The target is the purine-binding chemotaxis protein CheW from a Polyangiaceae bacterium.

Target sequence: MTRAIGTPKRRSRLRHDPDRSLVGFIVADVHYAVRIETVREIIVPVPLAQLPHLPAAVAGVADHRGDVIPVIDLRKRFGAPEGEPSSRTKWILIRTPGGDLGLAVDSITDVFGTAGQPIRSAPNVDGAMEGVVLGVTSYEDSMVFVLDTSAFDGVVSAVDGGQKPNWKGEY

Starting nanobody, numbered sequentially along the chain: DVQLQASGGGSVQAGGSLRLSCVASQNDFNARAIGWYRQVPGSQRERVALIILKYTQYAGSVEGRFTISRDNAKNSIYLQMNNLKPEDSAVYYCRALETSGYWGQGTQVTVSS

The predicted pose of the binder on its target:
């Protein structure tokens, strides 16, 4: 078919709009989301290794398929109350310009678009979330904070300062 | 837009199994998130399974009985439904969550007691 509406010359891939698709999650009963195109993988937590002088919100580093990635404790990053990990706890592995990192979250909620609910400025964002929140949207009657994943780029740089744990299967 | 077609429905006795298929109309299907949904007439659609890349998550009512899987070589998503119950009777739909909400025709599953 060569009609424009059939678009046979479009790439043979599904075309998606990153600003319209978000992966939702919970941290300390607050709803957050990241753009799905930044997500590499969602995994169950694995053992963490500690390194000296990690940024305060970094829970540790992990070996993921031979790569060392830092994992951010979003409760600490956002100044939220301490909580216990559960069977719902997941790590969202994201790609940033500085490299890959994990976000520790309490649970995954849904994947949803913003077509009818555009991302809006987030007034009253306090210092803990300043510079990290891209904006807000709504999903199923909950306010959702959309994170700017590039804001975590400095964490990757601080960890990647040439220090790597020795991964001999000694988790 | 990618059009997904659900198929594989049918009638089965309680305790039985069915495997639904969700096949893209295009050969190079690369959606990162797909959901399986079901709808009983007069009710809103309910999500029963979600796959994001390789990560899977289920509604509590089907967890342990339903399994979503993906075969990239065949551009297909499957929903394996085991230990079926009469309350699982519904029209089942699959949808790519990254695009507009195209639902397709769905496939009927009927579970008799």
């Amino acid at each position: 078919m060569t009609r424009a509406i059939g678009t046979p010359k479009r790439r043979s891939r599904l075309r998606h709009d990153p600003d319209r698709s978000l992966v939702g999650f919970i941290v300390a009963d607050v709803h957050y989301a990241v753009r799905i195109e930044t997500v590499r993988e969602i995994i169950v937590p694995v053992p963490l290794a500690q390194l000296p002088h990690l940024p305060a919100a970094v829970a540790g580093v992990a070996d993921h398929r031979g790569d060392v990635i830092p994992v951010i404790d979003l409760r600490k990053r956002f100044g939220a109350p301490e909580g216990e990990p559960s069977s719902r706890t997941k790590w969202i592995l994201i790609r940033t310009p500085g490299g890959d990192l994990g976000l520790a979250v309490d649970s995954i909620t849904d994947v949803f678009g913003t077509a009818g609910q555009p991302i809006r400025s987030a007034p009253n964002v306090d210092g803990a979330m300043e510079g990290v929140v891209l904006g807000v949207t709504s999903y199923e009657d909950s306010m959702v904070f959309v994170l700017d994943t590039s804001a975590f780029d400095g964490v990757v740089s601080a960890v990647d300062g040439g220090q790597k744990p020795n991964w001999k299967g000694e988790y | 837009d990618v059009q997904l077609q659900a198929s594989g429905g049918g009638s089965v006795q309680a305790g039985g199994s069915l495997r639904l298929s969700c096949v893209a109309s295009q050969n190079d299907f690369n959606a990162r998130a797909i959901g399986w949904y079901r709808q009983v007439p007069g009710s809103q659609r309910e999500r029963v399974a979600l796959i994001i890349l390789k990560y899977t998550q289920y509604a509590g009512s089907v967890e342990g009985r339903f399994t979503i899987s993906r075969d990239n070589a065949k551009n297909s998503i499957y929903l394996q439904m085991n230990n079926l119950k009469p309350e699982d009777s519904a029209v089942y739909y699959c949808r790519a969550l990254e695009t507009s909400g195209y639902w397709g025709q769905g496939t009927q599953v009927t579970v008799s007691s």

All structures here are models, so every effect on binding is a prediction rather than a measurement.

The first variant changes the binder's R to W at position 32, L to I at position 50 and Y to M at position 55, and it ranks far lower than the starting design. In the start, R32 of CDR1 rests against target I36 and E37. In CDR2, Y55 lies on target I42, K90 and I108, while L50 makes no lasting contact. The variant has no reliable docked pose, so its contacts are unknown. Losing a positive charge beside acidic E37, or the aromatic ring at position 55, could each contribute.

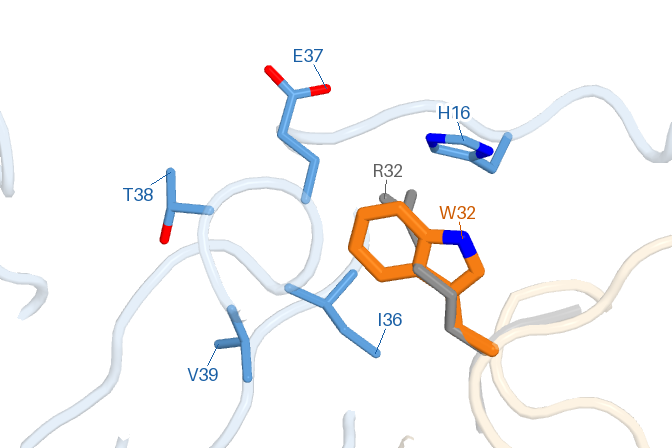
R to W at position 32, overlaid on the earlier pose near target I36 and E37, with the old side chain gray, the new one orange and target residues blue. In every panel, a dashed line is a polar contact in that particular model; the text follows the consensus of the predictions, so the two can differ.

Mutating D to Q at position 28 and Q to F at position 57 is predicted to weaken binding greatly relative to the start. Binder D28 in CDR1 has no steady contact, whereas Q57 in CDR2 touches target I108 and hydrogen-bonds to its backbone. A phenyl ring cannot make that bond and may be too bulky beside the strand, but the model settles on no dependable pose to confirm this.

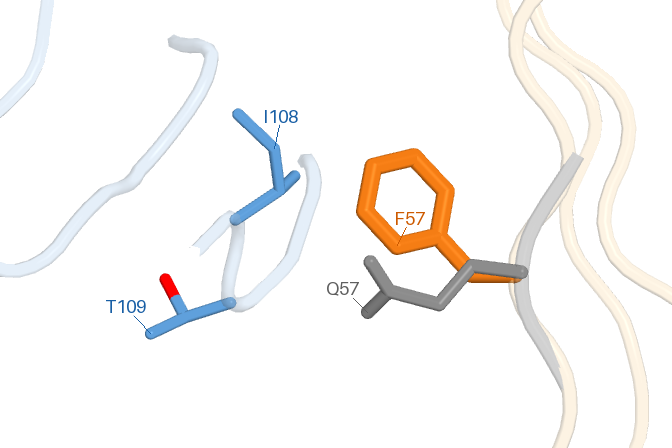
Q to F at position 57, overlaid on the earlier pose beside target I108 and T109.

The next variant combines D to H at position 28, R to L at position 32 and E to L at position 98. It ranks far below the start and cannot be docked with confidence. Binder E98 in CDR3 originally contacts target S21 and I36, with a backbone hydrogen bond to S21. Leucine could in principle keep that bond, but the two leucines replace charged side chains at the interface with purely hydrophobic ones. No single mutation can be blamed.

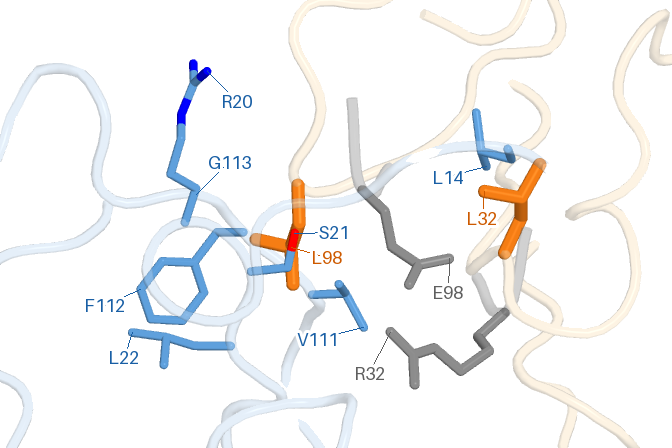
E to L at position 98 and R to L at position 32, overlaid on the earlier pose with target R20, S21, V111 and F112.

Changing D to N at position 28, I to N at position 52 and T to S at position 99 is predicted to destabilize the complex severely, leaving no well-defined pose. Binder T99 in CDR3 only grazes target R15, but I52 in CDR2 sits against target I42 and V111. Placing a polar amide on these hydrophobic strand residues is the likeliest cause, although that mutation is not tested alone.

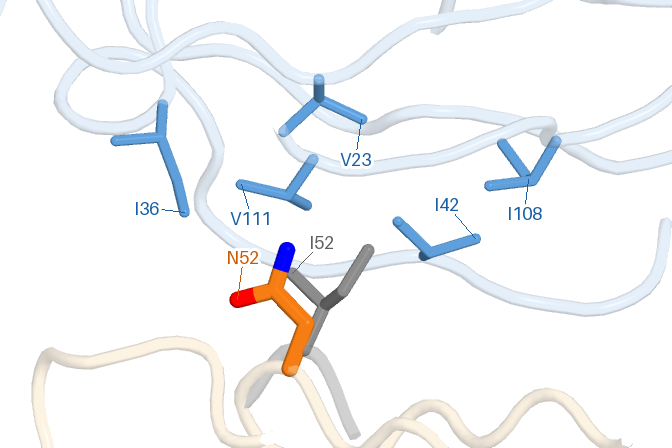
N in place of I at position 52, overlaid on the earlier pose among target V23, I42 and V111.

With K to S at position 54 and L to F at position 97, the binder ranks higher than the start and becomes the running best. Position 54 in CDR2 makes no steady contact with either side chain. In CDR3, L97 touches target V111, and the larger F97 also reaches F112, plausibly covering more hydrophobic surface. The pose shifts, bringing binder L50 onto target D110 and V111 while the packing of binder E98 against target S21 is lost. Both mutations are carried forward.

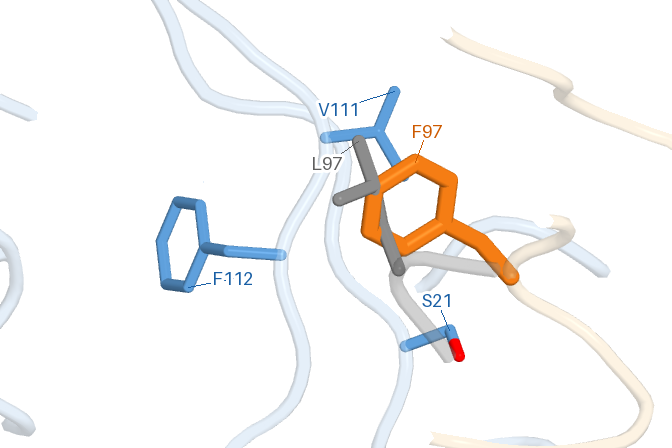
L to F at position 97, with target S21, V111 and F112.

A large drop in rank from the running best follows L to K at position 50 and F to W at position 97. Both binder positions contact target V111 before the change, and the variant yields no trustworthy pose. Lysine might pair with target D110, but it would also bring a charge against V111, and tryptophan may be too large for the space by F112.

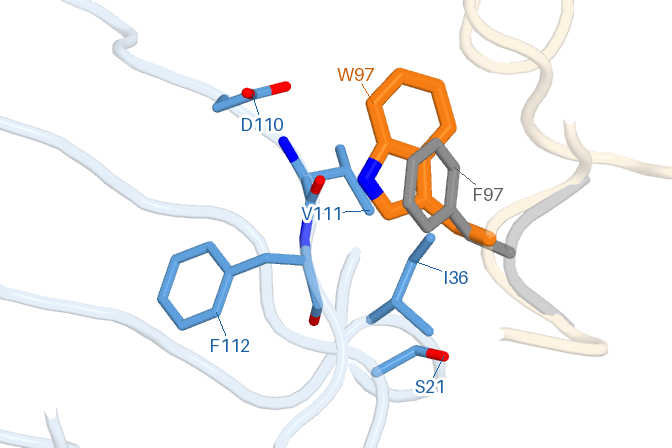
F to W at position 97, overlaid on the earlier pose near target V111 and F112.

The combination of R to K at position 32, Q to S at position 57 and G to S at position 101 is predicted to strengthen binding, and it becomes the running best. Binder K32 keeps the contact with target I36 and adds hydrogen bonds to the backbone of E37 and V39, where its amino group can suit exposed carbonyls. S57 gives up the hydrogen bond and contact with target I108, so these appear dispensable. Position 101 in CDR3 trades a faint contact with target R10 for one with S21. In the shifted pose, binder L53 meets target E41, F97 reaches target S21, and T99 forms a backbone-to-backbone hydrogen bond with S21. The gain belongs to the mutations as a set.

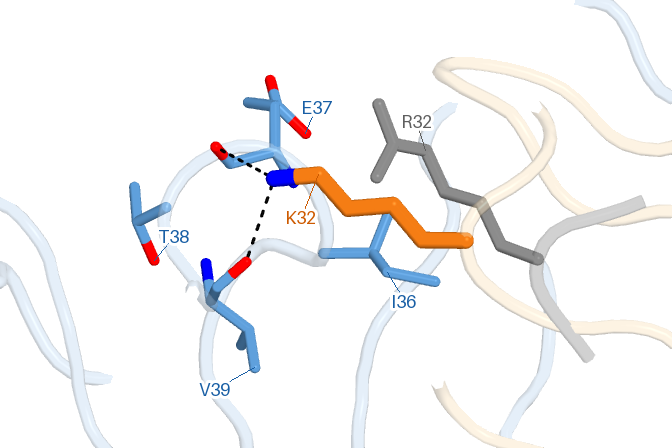
R to K at position 32, beside target I36, E37, T38 and V39.

Mutating K to G at position 32, S to Q at position 54 and Y to R at position 102 ranks far below the running best, with no reliable pose. Binder S54 only brushes target E41 and I42, and Y102 in CDR3 has no steady contact. Glycine removes the side chain that reaches target I36, E37 and V39, which is the most evident loss.

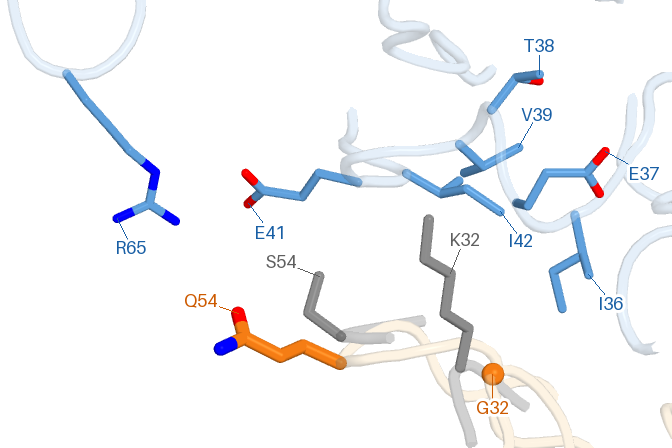
K to G at position 32 and S to Q at position 54, with target I36, E37, V39, E41 and I42.

L to F at position 50, together with S to R at position 101, is predicted to weaken binding substantially. Binder F50 keeps the contacts with target D110 and V111 and adds T109, while R101 forms a salt bridge with target D19. The pose moves, however. Framework residue R47 loses its hydrogen bond to the backbone of target T109, F97 no longer packs against target S21, and E98 loses its backbone bond to S21. Binder K32 and E98 gain contacts with target I36, and the F97 backbone bonds to S21, but these gains apparently do not offset the rearrangement.

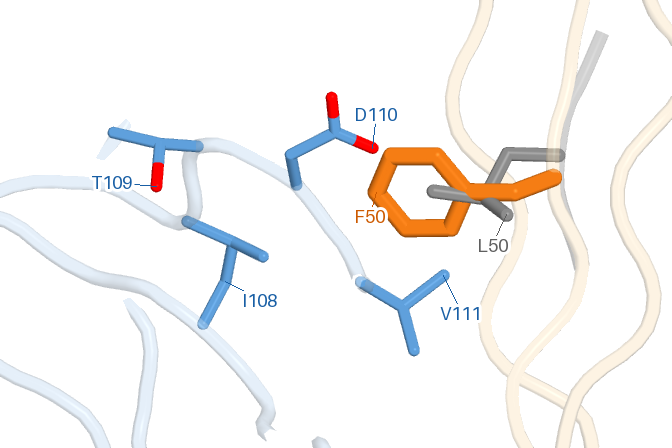
L to F at position 50, next to target T109, D110 and V111.

The variant with F to L at position 97 and S to A at position 101 also ranks far lower. Binder L97 retains target V111 but loses S21 and F112, and A101 makes no steady contact. As the pose shifts, binder T99 loses its hydrogen bonds to target S21 and L53 leaves target V39, although K32 and E98 gain contacts with target I36. Together with the earlier gain on introducing F97, this suggests that the ring helps hold CDR3 against the target.

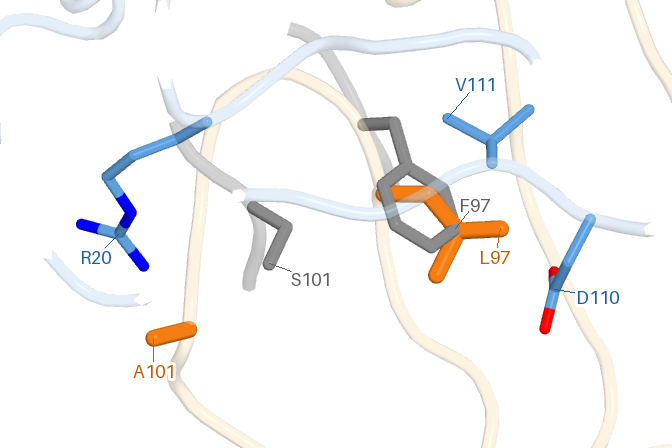
F to L at position 97 and S to A at position 101, with the old binder overlaid on the new pose near target R20, D110 and V111.

Y to I at position 55 and T to S at position 99 leave predicted binding about unchanged, and the running best is retained. Binder I55 still contacts target I42 and K90, though not I108, and S99 keeps the backbone-to-backbone bond with target S21. Elsewhere, binder R47 exchanges its bond to target T109 for a salt bridge with E140, L53 replaces I52 against target I42, and the S101 backbone bonds to target S21. These exchanges seem to balance, so an aromatic ring at position 55 does not appear essential.

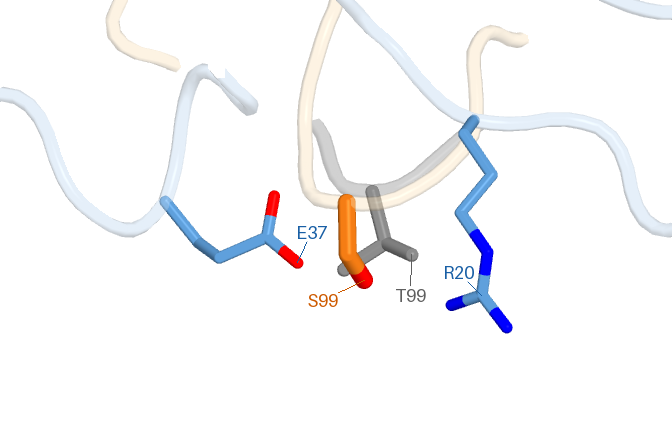
T to S at position 99, near target R20 and E37.

Changing K to S at position 32, L to W at position 53 and S to N at position 101 is predicted to destabilize the complex greatly, and no convincing pose emerges. Serine is probably too short to reach the target backbone at E37 and V39 as K32 does. Binder L53 in CDR2 lies along target V39, R40 and E41, where tryptophan may not fit.

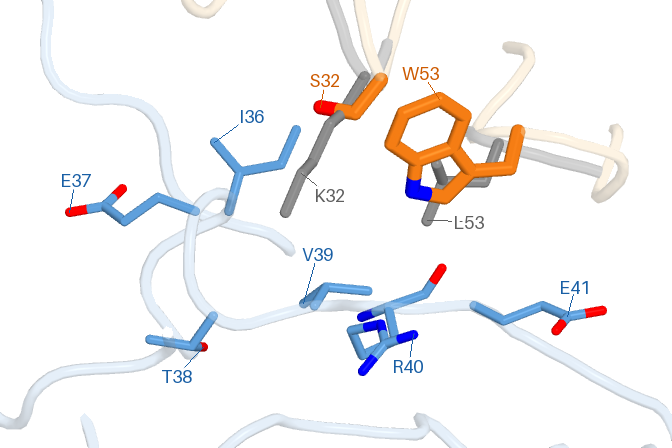
L to W at position 53 and K to S at position 32, with target I36 through E41.

F to Y at position 97 with T to W at position 99 ranks far lower than the running best. Binder Y97 keeps target S21, V111 and F112 and adds a hydrogen bond to the V111 backbone. W99 keeps its bonds to target S21 and gains contact with R20 and E37. Meanwhile, binder R47 and S100 lose their hydrogen bonds to the backbone of target T109 and D19, respectively. The contacts do not readily explain so large a drop.

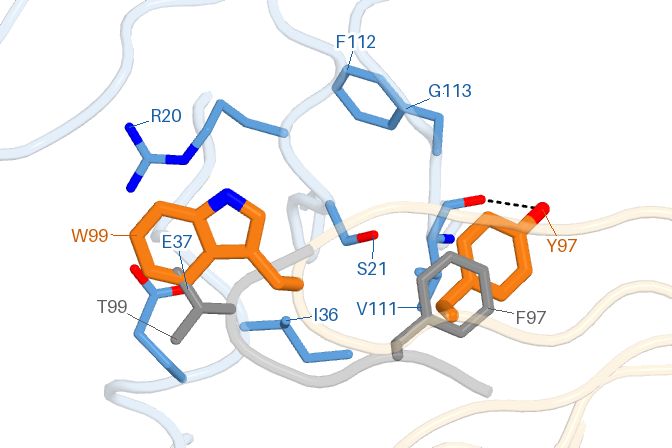
F to Y at position 97 and T to W at position 99, with target R20, S21, E37, V111 and F112.

Mutating I to L at position 52 and E to A at position 98 is predicted to stabilize the complex, giving a new running best. Binder L52 keeps target V23, I42 and V111 and also reaches I36, suggesting that its branching fits this hydrophobic patch more fully. A98 preserves the hydrogen bond to target S21, which depends on the binder's backbone. Removing a negative charge near acidic target residues may also help, but the two effects are not separated.

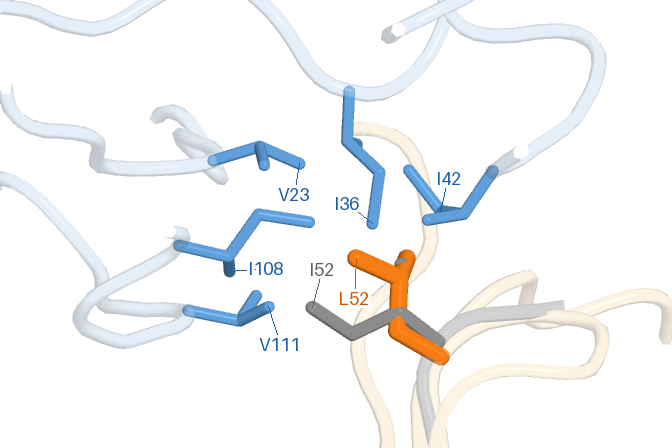
I to L at position 52, among target V23, I36, I42 and V111.

The variant with K to F at position 32, L to M at position 52 and L to K at position 53 ranks far lower and has no dependable pose. Phenylalanine cannot make the hydrogen bonds of binder K32 to target E37 and V39. Methionine is more flexible than leucine in the hydrophobic patch, and K53 brings a charge to a position that contacts target V39 and E41. Any of these could contribute.

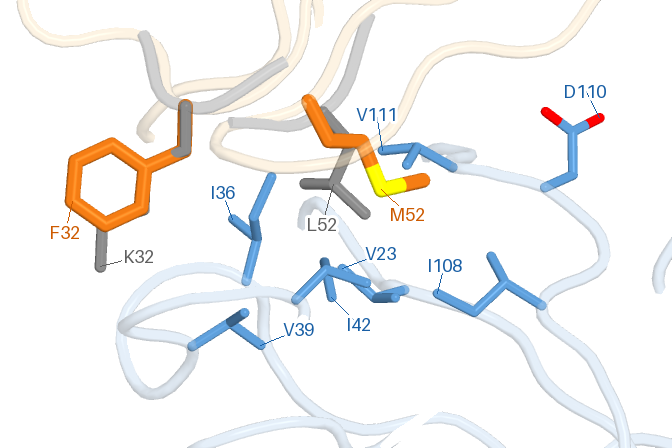
L to M at position 52 and K to F at position 32, overlaid on the earlier pose with target V23, I36, V39, I42 and V111.

The best design overall carries K32, L52, S54, S57, F97, A98 and S101. It ranks far higher than the start, and its interface is modeled with confidence.

Final sequence: DVQLQASGGGSVQAGGSLRLSCVASQNDFNAKAIGWYRQVPGSQRERVALILLSYTSYAGSVEGRFTISRDNAKNSIYLQMNNLKPEDSAVYYCRAFATSSYWGQGTQVTVSS

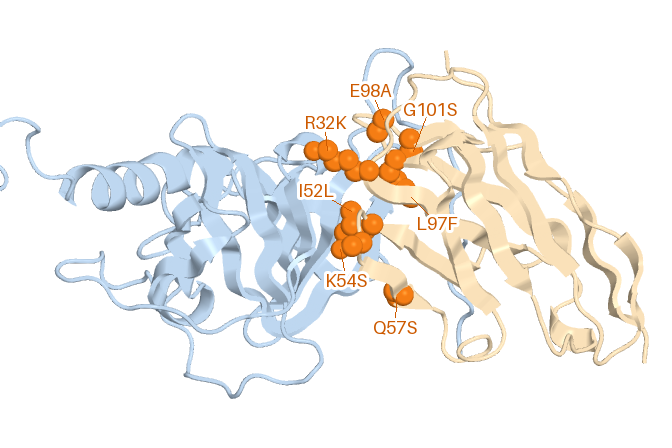
The final complex, with the target pale blue, the binder pale orange and side chains that differ from the start as orange spheres.

The predictions favor a binder that covers the hydrophobic surface formed by target V23, I36, I42, V111 and F112 with closely fitting side chains. Leucine at binder position 52 and phenylalanine at 97 do much of this, supported by A33 and L50 on target V111 and L53 on target V39 and E41. Position 55 accepts tyrosine or isoleucine against target I42 and K90. Among the polar contacts, the models favor lysine at binder position 32 for the target backbone at E37 and V39, and they retain the salt bridge from binder R47 to target D110. Small residues at binder positions 98 to 101 suit hydrogen bonding to target D19 and S21, largely through the backbone, and serine suffices at 54 and 57.

The predictions disfavor hydrophobic or very short residues at binder position 32, polar or charged residues at 50, 52 and 53, rings larger than phenylalanine at 97, and added bulk at 50, 53, 57, 99 and 101. Each of these cautions is inferred from variants with several mutations. Extra contacts alone do not ensure a higher rank, since variants that add a salt bridge or a hydrogen bond while losing others can still be predicted to bind much more weakly.